Engineer: The target is an ABM domain-containing protein from Actinomycetes, and the binder covers a mostly greasy surface where helices, a strand and a proline-bearing loop meet. The binder is a small helical protein of 82 residues. Here are the two chains.
Target sequence: MSEVIVVATISPKPGEEQAVRDAVLAAIPEVHGEPGCGKYALHEATGDSTDLVMIERWESFEALATHGGAPALTELGKKIRPLLAGPLDVKTFSPVPAGDANKGAI
Starting binder sequence: DAEELLRLFEKQMRSYRKQIEKQVKREAKNPEERRKVKKQAFQIFFNFFFGWLDDFIEEVKDPKLKKQFKKLKDDTEAYKKQ

Backbone model:
């Protein structure tokens, strides 16, 4: 099965940054229990941006699609949609492993 | 600004459509597999997108912009069925 890497960028409205961050953090444990979830890890921008980035690894395109319709993401969406400056930006990637197995793959 | 947001949605829809077609070409070997892969891709890229778009359409006051957002939604749904 071909693993899929996801980079999802979440852009809060000004003043809603903490509320979005807290809601996303609260959803993570349930997502970690979803079939085929290998990684689901939240990141904050270190510069002037207030964007959050979720970096994800799913065992297959099918596992990622199942996540896309799952309760954890559906409930998160209800909570944060009014707090976002725009739609999520979702990009998918195929891994290109190289070198050390731990260092060359996420 | 609603006009800038419309441009963002349009760009995102075009980008996702390109990504979906690339995924379909990579994985689907027949029309049935194409429909399955495309349905899966819509769950990945558009499920959250549609919820957000529906909420926003109700809030837009400018009739011209509201119509343009509705058209974007309709075009995306038509693409889903292709």
């Amino acid at each position: 099965m071909s693993e899929v890497i996801v980079v999802a960028t979440i852009s809060p409205k000004p003043g809603e940054e903490q509320a979005v961050r807290d809601a996303v953090l609260a959803a993570i444990p349930e997502v970690h229990g979803e079939p085929g979830c290998g990684k689901y890890a939240l990141h904050e921008a270190t510069g002037d941006s207030t964007d959050l980035v979720m970096i994800e690894r799913w065992e297959s395109f099918e596992a990622l699609a199942t996540h896309g319709g799952a309760p954890a993401l559906t409930e998160l969406g209800k909570k944060i949609r009014p707090l976002l400056a725009g739609p999520l930006d979702v990009k998918t990637f195929s891994p290109v492993p190289a070198g050390d197995a731990n260092k060359g793959a996420i | 600004d609603a006009e800038e947001l419309l441009r963002l949605f349009e760009k995102q829809m075009r980008s996702y459509r390109k990504q979906i077609e690339k995924q379909v070409k990579r994985e689907a070997k027949n029309p049935e597999e194409r429909r399955k892969v495309k349905k899966q891709a819509f769950q990945i890229f558009f499920n959250f997108f549609f919820g957000w778009l529906d909420d926003f359409i109700e809030e837009v006051k400018d009739p011209k912009l509201k119509k343009q957002f509705k058209k974007l939604k309709d075009d995306t749904e038509a693409y889903k069925k292709q």
What holds them together?

Analyst: Two binder helices do the work. On helix 1, F9 rests on the target's P87, while the side chains of Q12 and Y16 hydrogen-bond to the target's backbone at L88 and V90. On helix 2, I44 lies over the target's F61, L64 and A65, F45 covers V90 and T92, F48 and W52 reach toward G77 and R81, and D55 forms a salt bridge with R81. One caution covers everything that follows: the structures are computer models, and the outcome of each round, better or worse, is a computational prediction, not a laboratory measurement.

Engineer: The start is the current lead. The first round pairs I44M with N47Y, both on helix 2. I44 touches the target's F61, L64 and A65; N47 hydrogen-bonds to the backbone of G68. What happens?

Analyst: The pair is inferior by the score, so the start remains the current lead. M44 keeps all three contacts, but Y47 gives up the hydrogen bond and leans on the target's T74 instead. The lost polar contact may be part of the cost, though the pair doesn't separate the two substitutions.

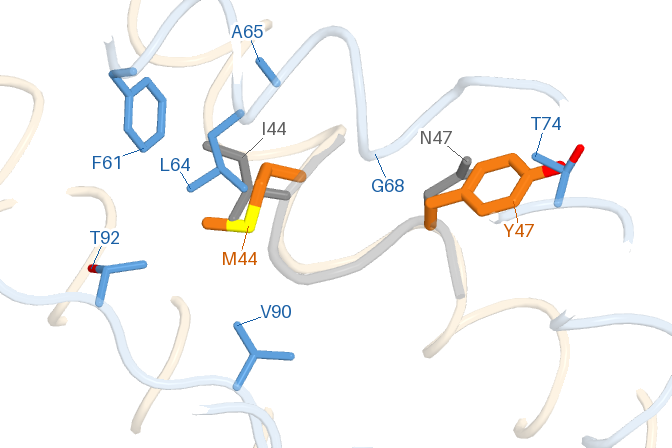
I44M and N47Y in close-up, with the old side chains gray, the new ones orange and the target's residues, including F61, A65, G68 and T74, blue. Each close-up shows one of several predicted models, with close polar atoms joined by dashes; a bond that most other predictions lack is treated as absent in the text.

Engineer: Next, Q43N and D55K, again on helix 2. Q43 hydrogen-bonds to the target's backbone at A65, and D55 holds its salt bridge with R81. Does the exchange pay?

Analyst: Predicted binding is sharply reduced, and the lead stays put. N43 has no lasting contact with the target, and K55 only grazes R81 and P82. Lysine and arginine are both positive, so a favorable charge pair has probably become an unfavorable one; the shorter N43 may add to the loss.

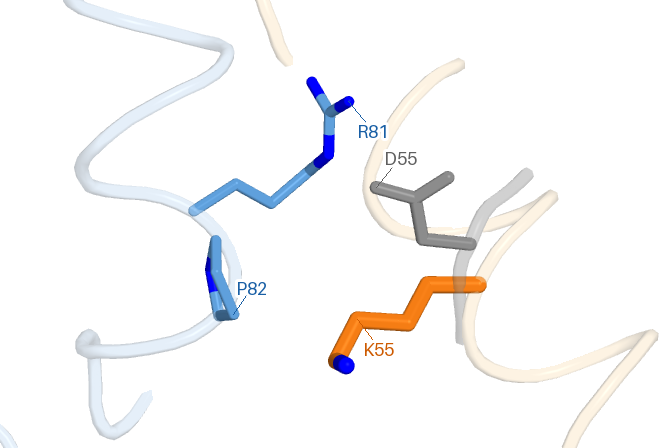
D55K beside the target's R81 and P82.

Engineer: Now two glutamines that lie against the target's F61 become aromatic: Q23Y on helix 1 and Q40F on helix 2. Q40 also touches A65. Is more ring surface useful here?

Analyst: This version comes out behind in the prediction, and the start is kept. Y23 still meets F61, F40 adds E62 to its contacts, and binder residue R26 gains a hydrogen bond to the target's S94. The contacts grow, so they don't explain the result.

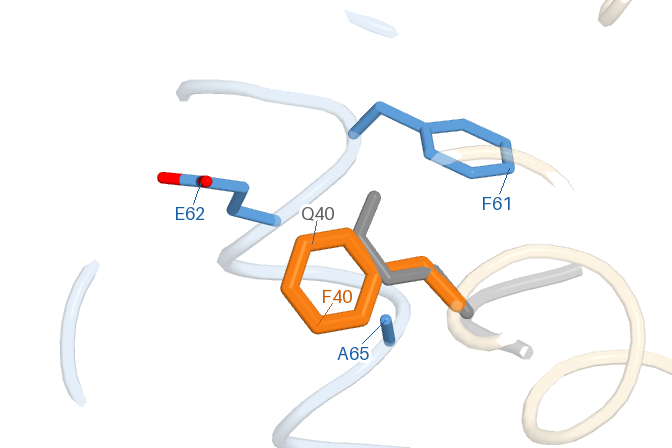
Q40F against the target's F61, E62 and A65.

Engineer: The following round joins Q12K on helix 1 with I44L on helix 2. Q12 hydrogen-bonds to the target's backbone at L88, and I44 covers F61, L64 and A65. Can a lysine find a partner there?

Analyst: The design is far inferior by the score and isn't adopted, even though K12 does find a partner, a salt bridge to the target's D89. K12 gives up the L88 hydrogen bond, and L44 loses touch with A65. Those losses may outweigh the new charge pair, but the round can't say which matters more.

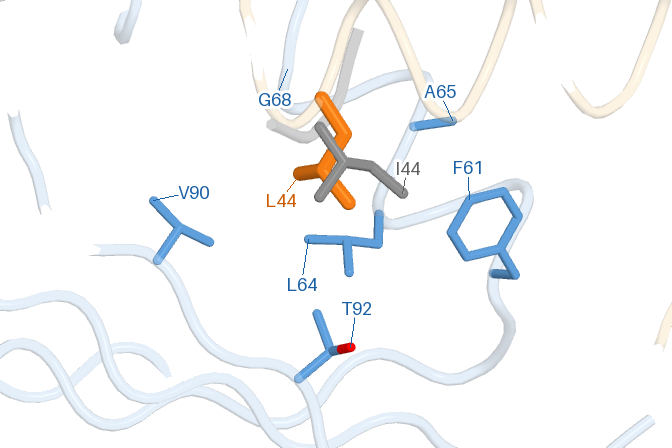
I44L near the target's F61, L64 and A65.

Engineer: Then L8D on helix 1 and A41L on helix 2. L8 has no lasting contact with the target, while A41 sits against F61. How does that fare?

Analyst: Far behind in the prediction; the start goes on as the lead. The model doesn't place this variant reliably on the target, so its new contacts can't be read. One possibility is that the larger leucine doesn't fit where alanine sits close to F61, but the new charge at position 8 could equally be at fault.

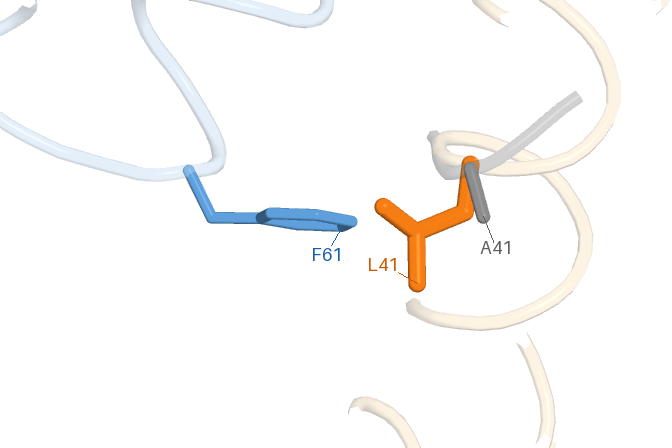
A41L near the target's F61, with the variant laid onto the earlier design's pose.

Engineer: The next pair is E27K on helix 1 and F48L on helix 2. E27 just brushes the target's F61; F48 covers G77, I80 and L88. What changes?

Analyst: Predicted binding is essentially unchanged, so the start is retained. K27 now lies along F61, and L48 touches L73 and L88. D55 also gains contact with R81, while Q43 loses its hydrogen bond to A65. Leucine is smaller than phenylalanine and covers less here, but gains elsewhere may make up for it.

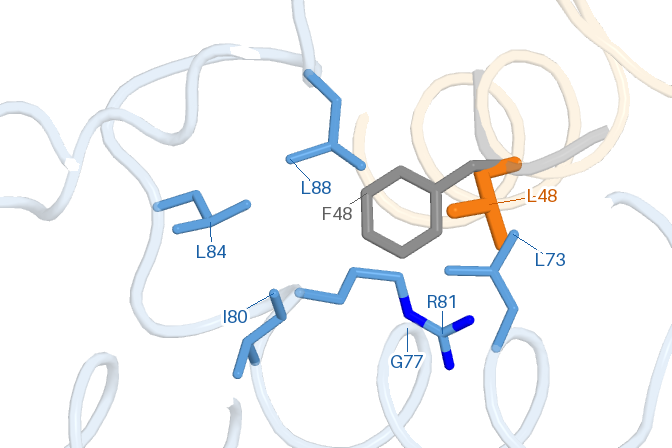
F48L among the target's L73, G77, I80 and L88.

Engineer: Now Q19V on helix 1 with I44T on helix 2. Q19 lightly touches the target's T92, and I44 has its usual place over F61, L64 and A65. What does this pair do?

Analyst: By the score this one is far inferior, and the lead doesn't move. V19 still touches T92 only lightly, and T44 keeps F61 and L64 but loses A65. Threonine is more polar than isoleucine, which probably suits this greasy patch poorly, though V19 also removes a polar group.

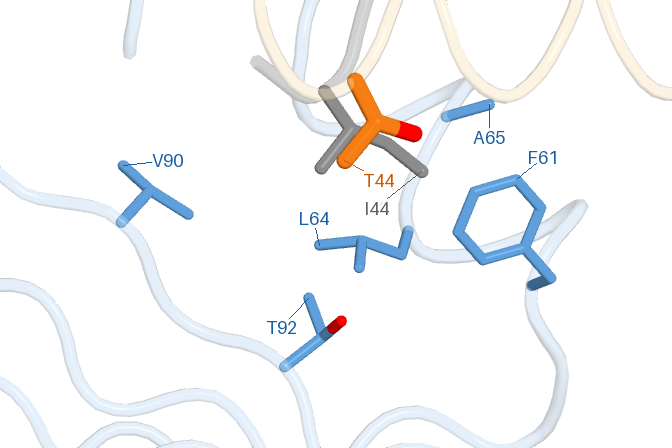
I44T over the target's F61, L64 and A65.

Engineer: F48L returns, this time with W52Y, also on helix 2. F48 covers the target's G77, I80 and L88, and W52 lies against R81, A85 and G86. Does the new partner matter?

Analyst: This pair comes out ahead in the prediction and becomes the current lead. L48 touches only L73, while Y52 meets R81, L84 and P87. Q43 trades its A65 hydrogen bond for contacts with G68 and G69, and D55 adds contact with R81. Tyrosine keeps an aromatic ring in a smaller side chain, which may fit this loop better, but the gain belongs to the pair.

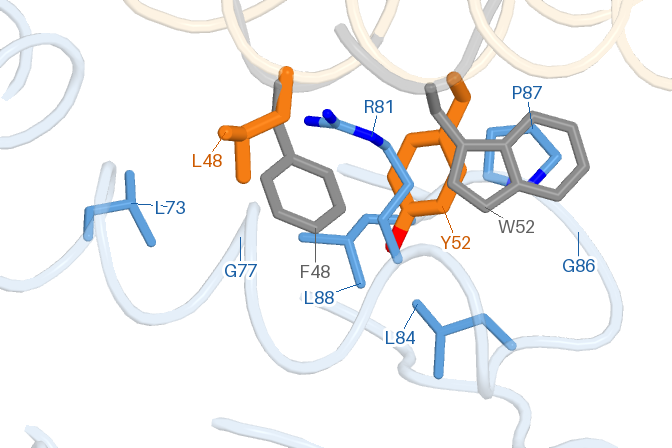
W52Y and F48L beside the target's L73, R81, L84 and P87.

Engineer: On that lead, the round is E32A with Q43M, both on helix 2. E32 has no lasting contact with the target; Q43 rests on A65, G68 and G69. Is anything gained or lost?

Analyst: Predicted binding is unchanged, and the lead with L48 and Y52 carries forward. M43 rests on the same three residues, and A32 still touches nothing lasting. A flexible side chain of similar length seems to do the same job here.

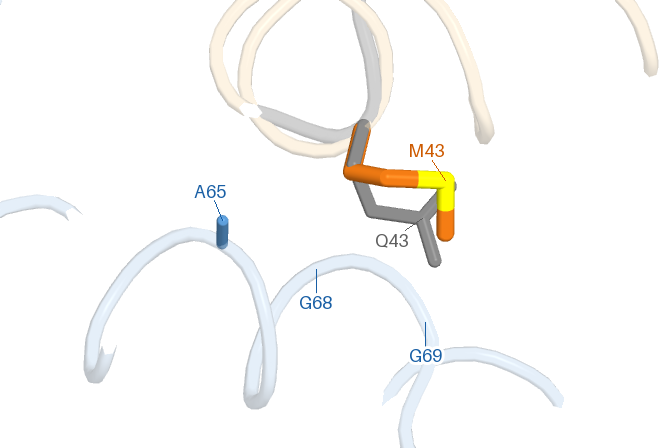
Q43M against the target's A65, G68 and G69.

Engineer: Back to the two glutamines near F61, now as Q23L and Q40A. In the lead, Q23 touches the target's F61, and Q40 touches F61, E62 and A65. What follows?

Analyst: Predicted binding is much reduced, and the lead is kept. L23 stays on F61, but A40 reaches only F61, and neighboring A41 loses its contact there. Alanine is probably too short to cover this patch, though L23 may share the blame.

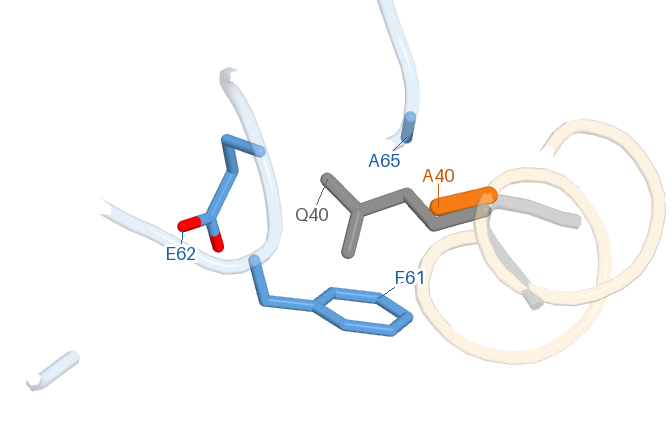
Q40A near the target's F61, E62 and A65.

Engineer: What if position 40 gets length without the amide? The round is Q40M with K80L; Q40 touches the target's F61, E62 and A65, and K80, on helix 3, has no lasting contact.

Analyst: It scores level with the lead, which stays. M40 holds all three contacts, L80 remains away from the target, and smaller contacts shift around them. Methionine's length appears to be enough to keep the patch covered.

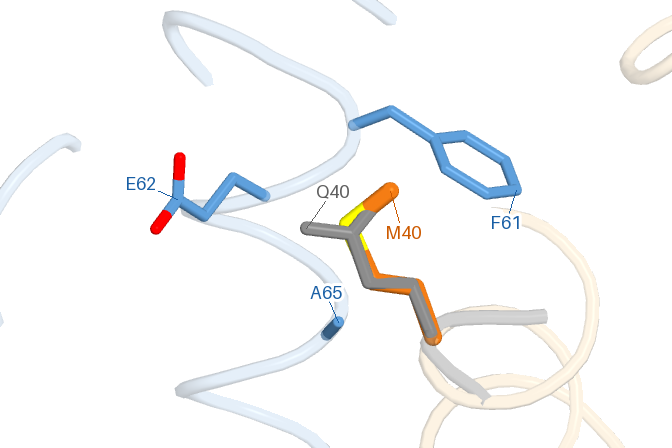
Q40M on the target's F61, E62 and A65.

Engineer: Next, F9L on helix 1 and Q40L on helix 2. F9 sits on the target's P87; Q40 is as before, on F61, E62 and A65. How does it compare?

Analyst: Neither ahead nor behind in the prediction, so no change of lead. L9 remains on P87, and L40 keeps F61 and A65 but drops E62. Q43 exchanges its glycine contacts for a hydrogen bond to the A65 backbone. Both leucines still offer greasy surface, which may be why little is lost.

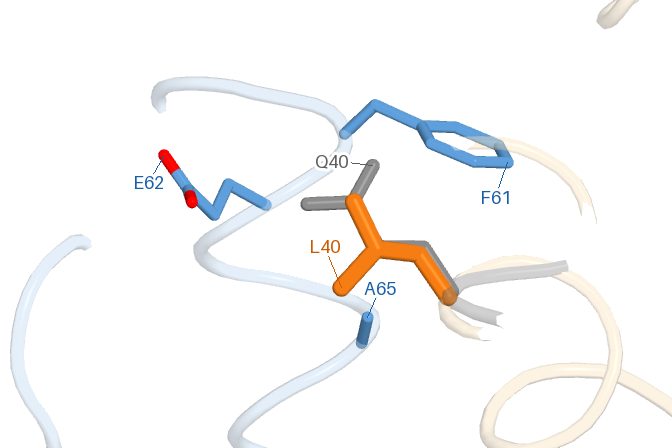
Q40L beside the target's F61, E62 and A65.

Engineer: Now L48E and G51A on helix 2. L48 touches the target's L73, and G51 only skims R81. Is a charge acceptable there?

Analyst: The design is superior by the score and takes over as the current lead. E48 forms a salt bridge with R81 and touches L73 and L88, and A51 now rests on R81. Q12 gains a hydrogen bond to D89, and Y52 gains one to the backbone of L84. An acid beside a positive arginine is a natural match, though A51 may contribute too.

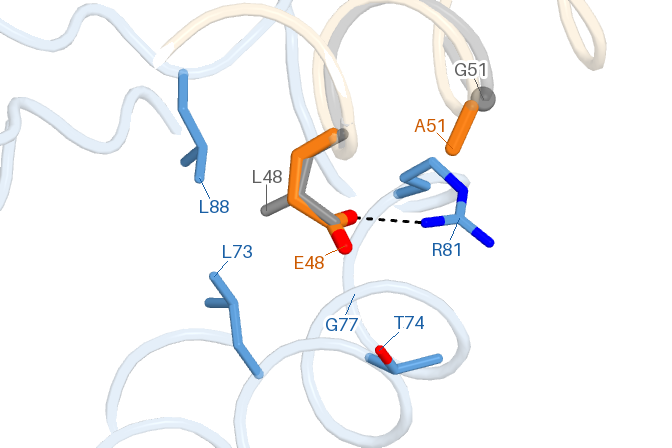
L48E and G51A around the target's L73, R81 and L88.

Engineer: With E48 and A51 in place, the next round is Q40M and N47K. Q40 covers the target's F61, E62 and A65; N47 hydrogen-bonds to the backbone of G68. Does the lead change?

Analyst: Predicted binding holds steady, and the lead remains. M40 keeps its contacts. K47 swaps the G68 hydrogen bond for one to T74 and also touches G69, while Q43 loses its hydrogen bond to A65. One polar contact probably stands in for another at position 47.

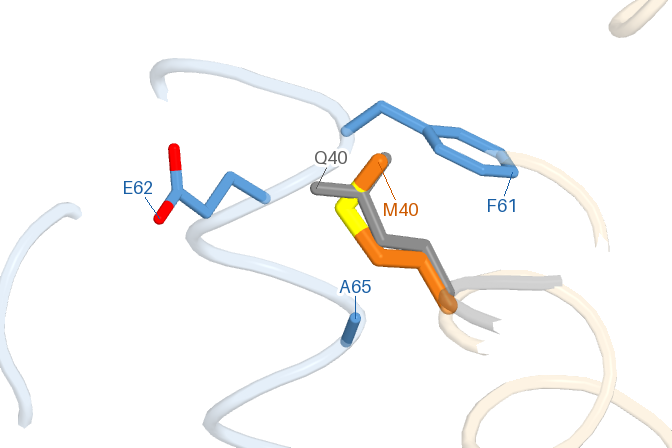
Q40M over the target's F61, E62 and A65.

Engineer: Q40M again, now with K11R on helix 1. K11 has no lasting contact with the target, and Q40 has the same three. What does the prediction say?

Analyst: By the score there's nothing to choose between them, so the lead stands. R11 also stays clear of the target, and M40 again covers F61, E62 and A65. Like replaces like at position 11, where the charge is the same.

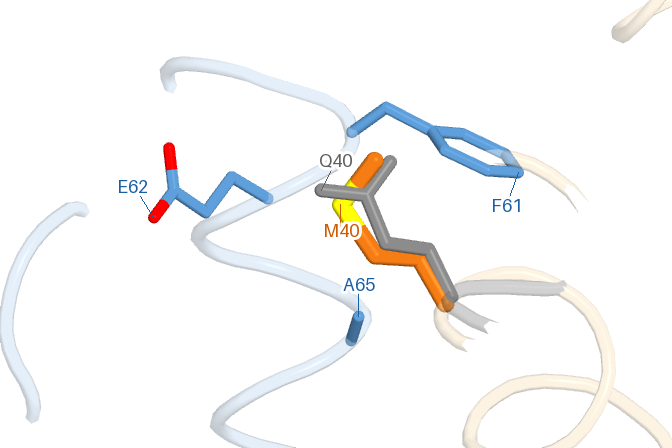
Q40M, in the variant with K11R, at the target's F61, E62 and A65.

Engineer: And Q43S with Y52H on helix 2? Q43 touches the target's A65 and hydrogen-bonds to its backbone. Y52 lies against R81, G86 and P87 and hydrogen-bonds to the backbone of L84 and G86.

Analyst: It draws level in the prediction, and the lead is unchanged. S43 keeps both kinds of contact with A65. H52 holds R81 and touches L84, but loses G86, P87 and its hydrogen bonds. Histidine is also an aromatic ring, which may preserve enough of the contact.

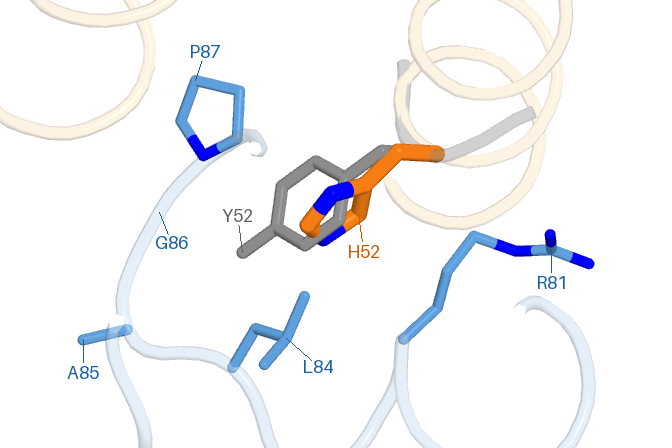
Y52H near the target's R81, L84, G86 and P87.

Engineer: So which design is best overall?

Analyst: The lead carrying F48E, G51A and W52Y relative to the start, which it beats by the score.
Final binder sequence: DAEELLRLFEKQMRSYRKQIEKQVKREAKNPEERRKVKKQAFQIFFNEFFAYLDDFIEEVKDPKLKKQFKKLKDDTEAYKKQ

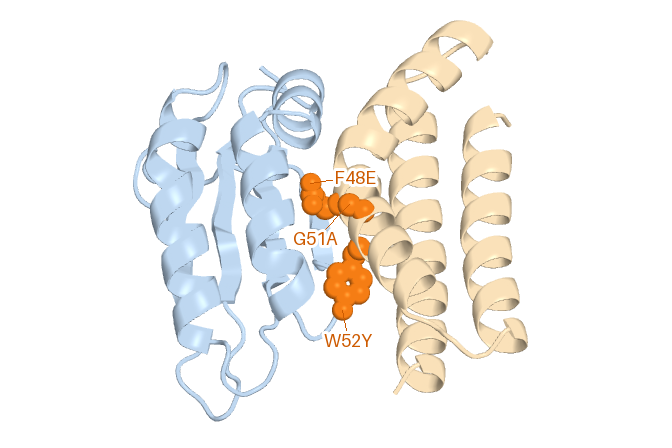
The whole final complex, with the target pale blue, the binder pale orange and the side chains that differ from the start shown as orange spheres.

Engineer: What does this target want from a binder?

Analyst: Around the target's F61, L64 and A65, the predictions favor isoleucine at position 44: M, L and T all appear in losing pairs, though never alone. Position 40 needs reach, and Q, M and L all serve; F and A come in losing pairs. A41 and Q23 are best left alone, with the same doubt about their partners.

Near R81, the predictions favor acids at 48 and 55 and an aromatic at 52, where Y leads and H holds level. A lysine at 55 is best avoided, though it was tried only alongside Q43N. Position 47 does well with a polar side chain, N or K, while Y sits in a losing pair. Position 43 accepts Q, M or S, but N falls in a losing pair.

On helix 1, a greasy F or L at 9 suits P87. Q12 and Y16 supply hydrogen bonds to the target's backbone; K12 appears only in a losing pair, and Y16, like F45 on helix 2, is never varied, so its importance is inferred from contacts alone.